Nanobody variants against uroporphyrin-III C-methyltransferase

The starting design is a 123-residue nanobody that sits against bacterial uroporphyrin-III C-methyltransferase, mainly through its CDR3 and CDR2 loops. All structures and binding changes here come from a model's predictions, not from measurements.

Target sequence: MFITKRVYEEPDKKDGIRVLVDRLWPRGLKKEEAGIDYWMKEIAPGNDLRKWFAHREERWEGFKSRYYEELKEKEELLKQLMDLGKGKKVTLLYAAKDEQRNNAQALLKVLKTK

Starting design: QVQLQESGGGLVQPGGSLRLSCAASGFTDEVMNDSWVRQAPGEGREWVSDINWEDDDTFYADSVKGRFTIARDNVKNTLYLLMDSLKSDDTAVYYCARLTISGGILLTVSRHWGQGTQVTVSS

Residues are numbered sequentially along each chain, not by an antibody scheme. In CDR3, Leu99, Ile101 and Val109 cover the target's Trp25 and Trp39, and the backbone of binder Leu107 hydrogen-bonds to that of Trp39. In CDR2, Glu54 forms salt bridges with the target's Arg23 and Lys41. Each variant mutates the working design, meaning the best nanobody so far.

1. Binder Asn52, in CDR2, only grazes the target's Leu24. Is N52D harmful or helpful? Neither, apparently: predicted binding is about the same. The variant cannot be placed reliably on the target, so there are no contacts to interpret. The working design stays as it is.

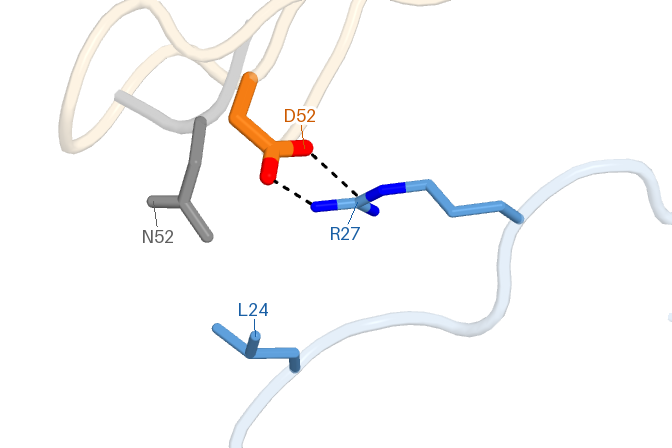
N52D near target Leu24 and Arg27, with the old side chain in gray, the new one in orange and the target's residues in blue. The close-ups each come from a single predicted structure, whose polar contacts are dashed; a bond that most other predictions lack is treated as absent in the text.

2. Binder Arg111, in CDR3, rests against the target's Glu32. Would R111E make the nanobody worse or better at binding? Better, the model predicts, and the mutation is kept. Glu111 lies against target Lys31 and hydrogen-bonds to its backbone, while binder Arg45 gains a salt bridge with target Glu32. An acid probably suits the neighboring lysine better than another positive charge does.

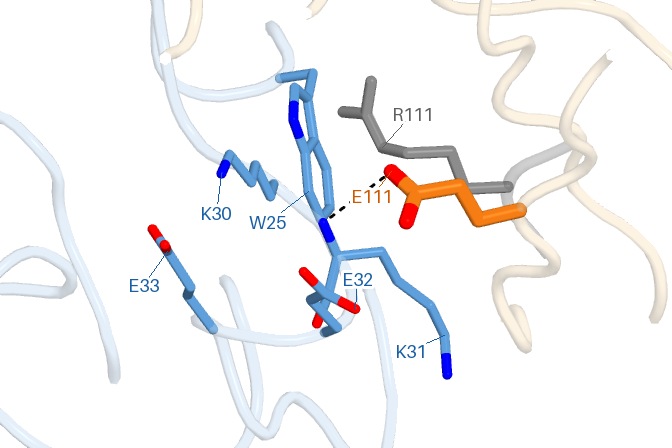
R111E beside target Lys30, Lys31 and Glu32.

3. Binder Leu99, in CDR3, leans on the target's Trp25. Would you regret ordering L99K? Probably, since predicted binding gets worse, and Leu99 stays. The lysine still reaches Trp25, but the bridge from binder Arg45 to target Glu32 is lost. Placing a charge on this aromatic patch is likely to be costly.

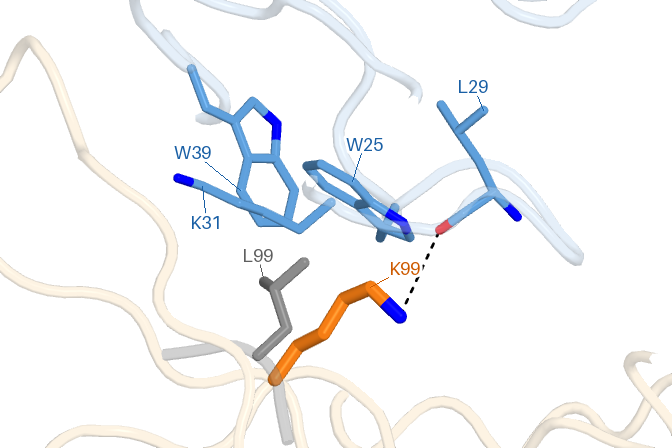
L99K among target Trp25, Lys31 and Trp39.

4. With Glu111 in place, binder Asn52 brushes the target's Leu24 and Trp25. Which direction does predicted binding move with N52D now? Upward, and Asp52 joins the working design. It settles against Leu24, and among several shifts nearby, binder Asp50 pairs with target Arg27 and binder Asp55 hydrogen-bonds to target Asn47. Extra negative charge plausibly suits this arginine-bearing loop, though variant 1 shows that the benefit depends on the rest of the binder.

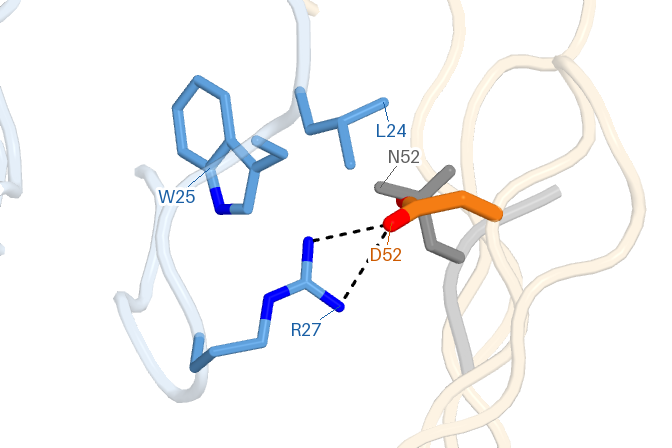
N52D beside target Leu24, Trp25 and Arg27.

5. Binder Asp52 now sits against the target's Leu24. Is D52Y harmful or helpful? Harmful, according to the prediction, so Asp52 remains. The tyrosine touches target Leu24 and Trp25 and hydrogen-bonds to the Trp25 backbone. However, salt bridges from binder Asp50 to target Arg27 and from binder Glu54 to target Lys41 disappear. The ring's added contacts seem not to repay the lost charge pairing.

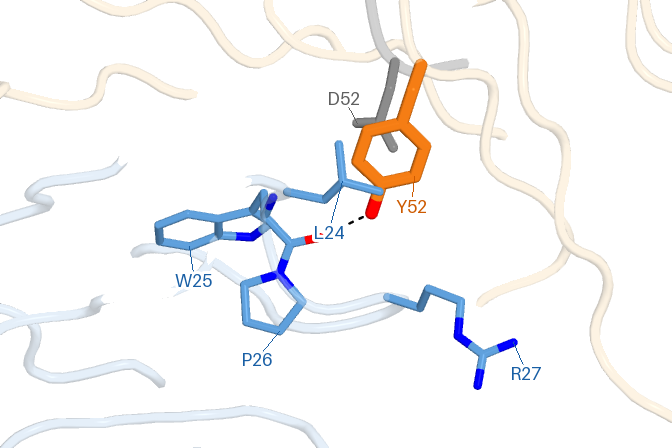
D52Y along the target loop from Leu24 to Arg27.

6. Binder Asp52 touches the target's Leu24, while binder Val109 nestles among the target's Trp25, Lys31 and Trp39. Would D52N with V109P make binding worse or better? Far worse, in the model, and neither is kept. Asn52 makes only glancing contact, Pro109 loses Trp39, and binder Asp50 no longer pairs with target Arg27. Removing the charge could hurt, as could constraining CDR3 with proline, but their effects cannot be separated here.

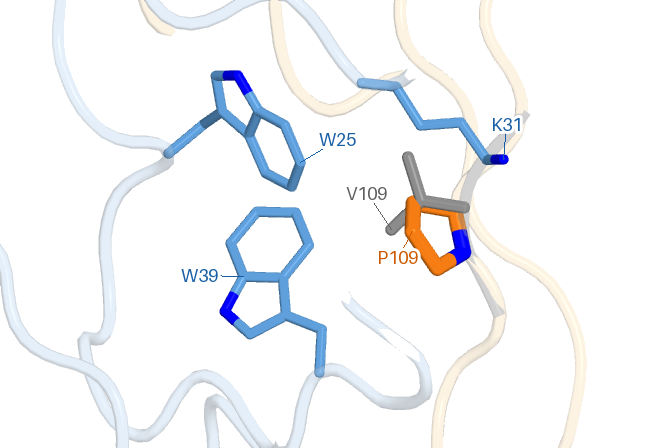
V109P among target Trp25, Lys31 and Trp39.

7. Binder Asn33, in CDR1, just reaches the target's Arg27, and binder Val109 contacts both target tryptophans, Trp25 and Trp39. Is N33Q with V109L an order you would regret? Probably, as predicted binding is much worse, and the pair is dropped. No dependable bound structure emerges, so contacts cannot explain the result. Leucine might crowd the tryptophans, but the glutamine could also be responsible.

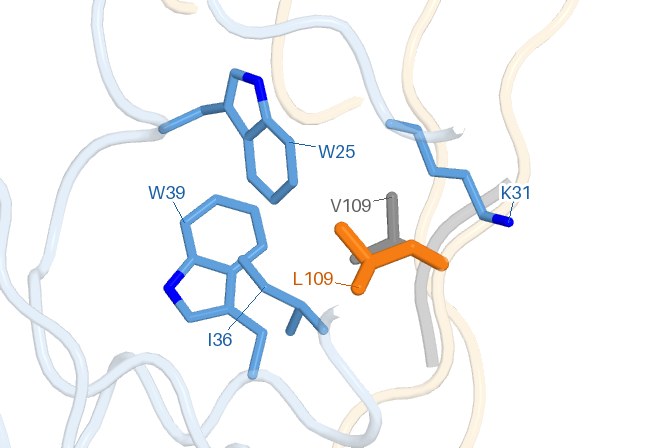
V109L near target Trp25, Lys31, Ile36 and Trp39.

8. Binder Asp52 meets the target's Leu24, and binder Leu99 lies against the target's Trp25 and Trp39. Which way does binding move with D52Q and L99F? Steeply downward, by prediction, leaving the working design unchanged. The model cannot settle on how this variant sits. Lost charge in CDR2 and extra bulk in CDR3 are therefore only guesses at the cause.

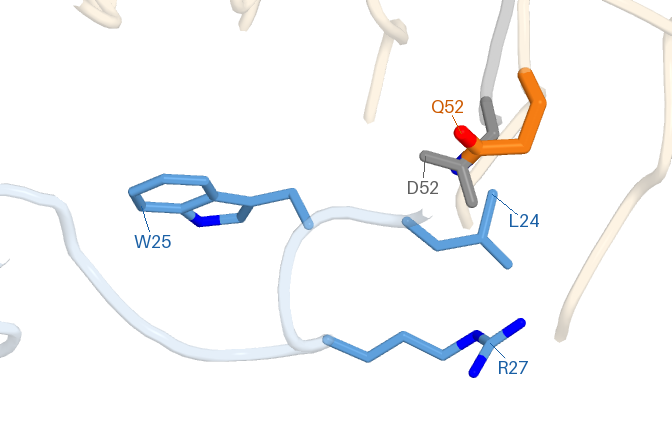
D52Q near target Leu24, Trp25 and Arg27.

9. Binder Ile105, in CDR3, touches the target's Met40, Glu76, Leu77 and Gln80, and binder Glu111 hydrogen-bonds to the backbone of target Lys31. Is I105Y with E111D harmful or helpful? Very harmful to predicted binding, so both are discarded. Tyr105 loses Met40, while Asp111 still touches Lys31 but lacks the hydrogen bond. The ring may fit poorly, the shorter acid may fall short of its partner, or both.

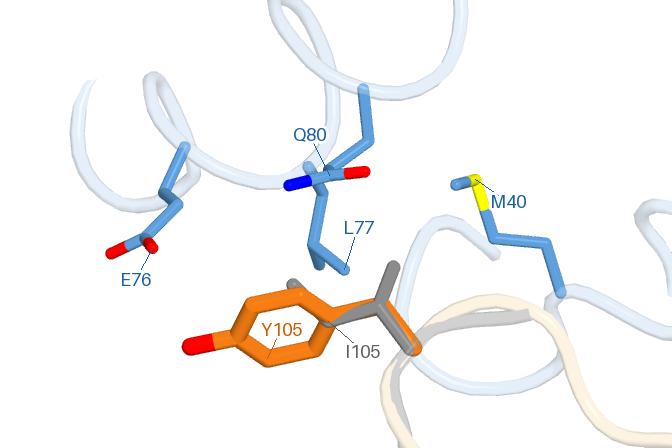
I105Y beside target Met40, Glu76, Leu77 and Gln80.

10. Binder Ile105 occupies that same patch around target Met40 and Leu77, and binder Leu107 lies along target Trp39 and Lys41. Would I105H with L107Y make a worse binder or a better one? A better one, the model suggests, and both carry forward. Tyr107 preserves the leucine's contacts, including the backbone hydrogen bond, and adds a hydrogen bond to target Glu42. His105 retains only Leu77. The tyrosine's polar tip offers a plausible explanation, but neither mutation is tested alone.

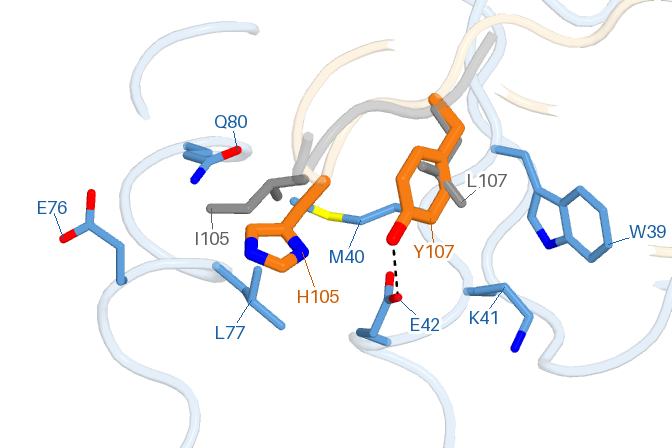
L107Y and I105H with target Trp39, Met40, Lys41, Glu42 and Leu77.

11. In this working design, binder Asp52 touches target Leu24 and also forms a salt bridge with target Arg27. Would ordering D52M be cause for regret? Probably, because computed binding weakens, and Asp52 is retained. Methionine keeps the Leu24 contact but cannot pair with arginine, and binder Glu54 and Asp57 lose bridges to target Lys41 and Arg50, respectively. As with tyrosine, a larger neutral side chain seems a poor substitute for the acid.

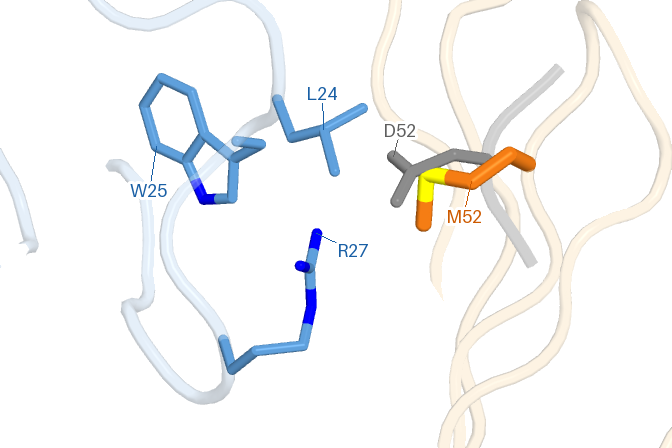
D52M beside target Leu24, Trp25 and Arg27.

12. Binder Met32, in CDR1, rests on the target's Trp39 and Lys41, and binder His105 touches target Leu77. Where does predicted binding go with M32A and H105I? Upward, and both enter the working design. Ala32 keeps only Trp39, and the restored Ile105 reaches target Met40 as well as Leu77, although binder Glu111 loses its hydrogen bond to target Lys31. Isoleucine may suit the nonpolar patch better than histidine, but trimming residue 32 could matter too.

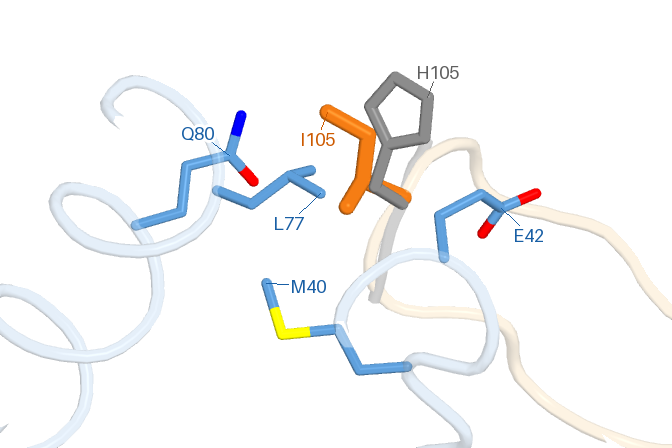
H105I near target Met40, Glu42, Leu77 and Gln80.

13. Binder Val109 contacts the target's Trp25, Lys31 and Trp39, and binder Glu111 also lies against Lys31. Is V109I with E111L harmful or helpful? Severely harmful, the prediction says, and neither is adopted. Ile109 keeps the tryptophans but trades Lys31 for target Ile36, while Leu111 touches target Lys31 and Glu32. Farther away, binder Trp47 and Asp50 lose contacts with target Arg27. Either the added bulk or the missing charge might shift how the nanobody sits.

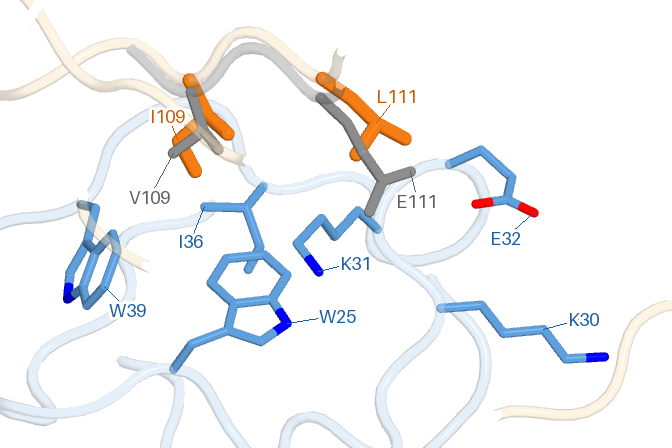
V109I and E111L with target Trp25, Lys31, Glu32, Ile36 and Trp39.

14. Binder Asp57, in CDR2, forms salt bridges with the target's Arg50 and Lys51, and binder Tyr107 hydrogen-bonds to target Glu42. Would D57W with Y107I leave binding worse or better? Much worse, as modelled, so the working design stands. Trp57 touches Lys51 but makes neither bridge. Ile107 keeps the backbone bond to target Trp39 yet loses Glu42. Each mutation removes polar interactions, so either could contribute.

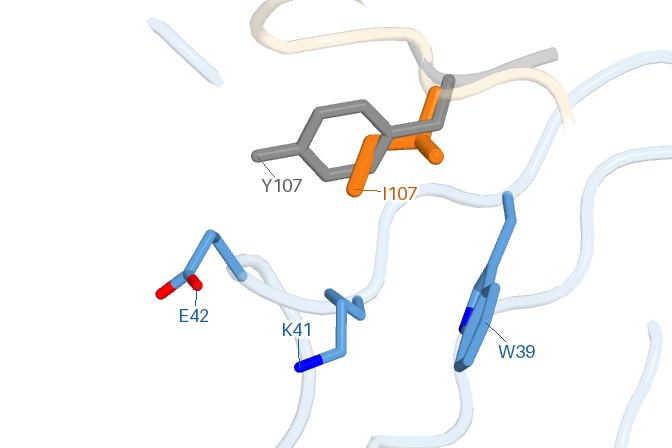
Y107I beside target Trp39, Lys41 and Glu42.

15. Binder Glu111 rests against the target's Lys31. Would you be sorry to have ordered E111Y? Probably, since predicted binding falls sharply, and Glu111 stays. Tyrosine still touches Lys31, but binder Asp50 loses its bridge to target Arg27. Together with variant 2, this single mutation suggests that the position needs negative charge beyond simple contact with the lysine.

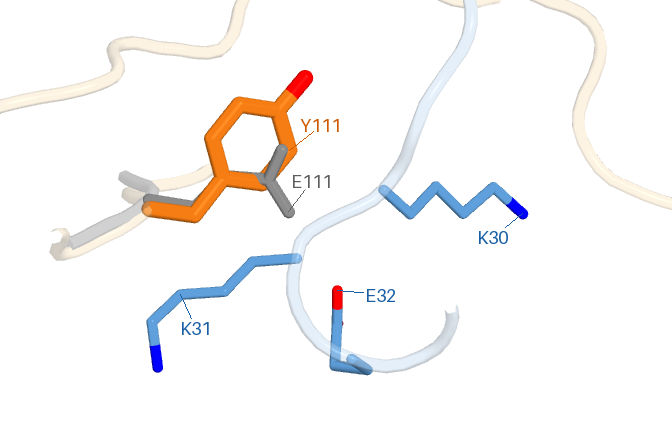
E111Y beside target Lys30, Lys31 and Glu32.

16. Binder Glu54 bridges to the target's Arg23 and Lys41 and hydrogen-bonds to its Asn47, while binder Thr108, in CDR3, lies on target Tyr38. Which direction does binding take with E54Q and T108W? Far downward, in the prediction, and neither is kept. Gln54 manages only a hydrogen bond to Lys41, and Trp108 leaves Tyr38 and scarcely reaches target Asp37. Both the lost salt bridges and a poorly seated tryptophan are plausible causes.

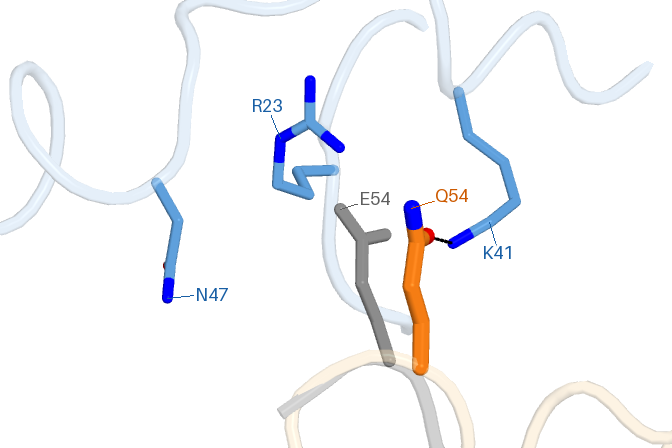
E54Q among target Arg23, Lys41 and Asn47.

The best design overall is variant 12, which differs from the start by M32A, N52D, L107Y and R111E. Its interface is modelled with confidence, and its predicted binding is far better than that of the starting design.

Final design: QVQLQESGGGLVQPGGSLRLSCAASGFTDEVANDSWVRQAPGEGREWVSDIDWEDDDTFYADSVKGRFTIARDNVKNTLYLLMDSLKSDDTAVYYCARLTISGGILYTVSEHWGQGTQVTVSS

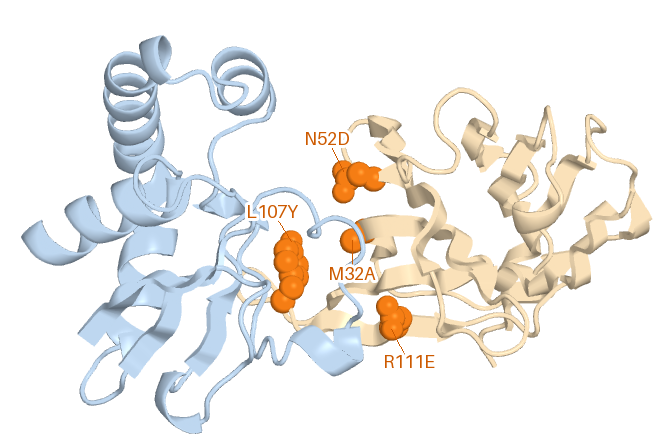
The final complex, with the target in pale blue, the binder in pale orange and the side chains that differ from the start as orange spheres.

The predictions favor a binder that meets this target's basic residues with acids. In CDR2, Asp50 pairs with target Arg27, Glu54 with target Arg23 and Lys41, and Asp55 and Asp57 with the target helix bearing Arg50 and Lys51. Single mutations give the clearest support to glutamate at binder position 111, beside target Lys31, and, once that is present, to aspartate at binder position 52.

They also favor modestly sized nonpolar side chains over the target's hydrophobic surface. Binder Ala32, Leu99, Ile101 and Val109 cover target Trp25 and Trp39, while binder Ile105 and Leu106 sit around target Met40. Binder Tyr107 combines a backbone hydrogen bond to target Trp39 with a polar tip that reaches target Glu42.

The changes to avoid, on these predictions, are lysine at binder position 99, large neutral residues at 52, and arginine or tyrosine at 111. Replacing binder Val109, Glu54 or Asp57 also looks risky, though that evidence comes only from paired mutations. Added bulk is not favored when it costs the surrounding salt bridges.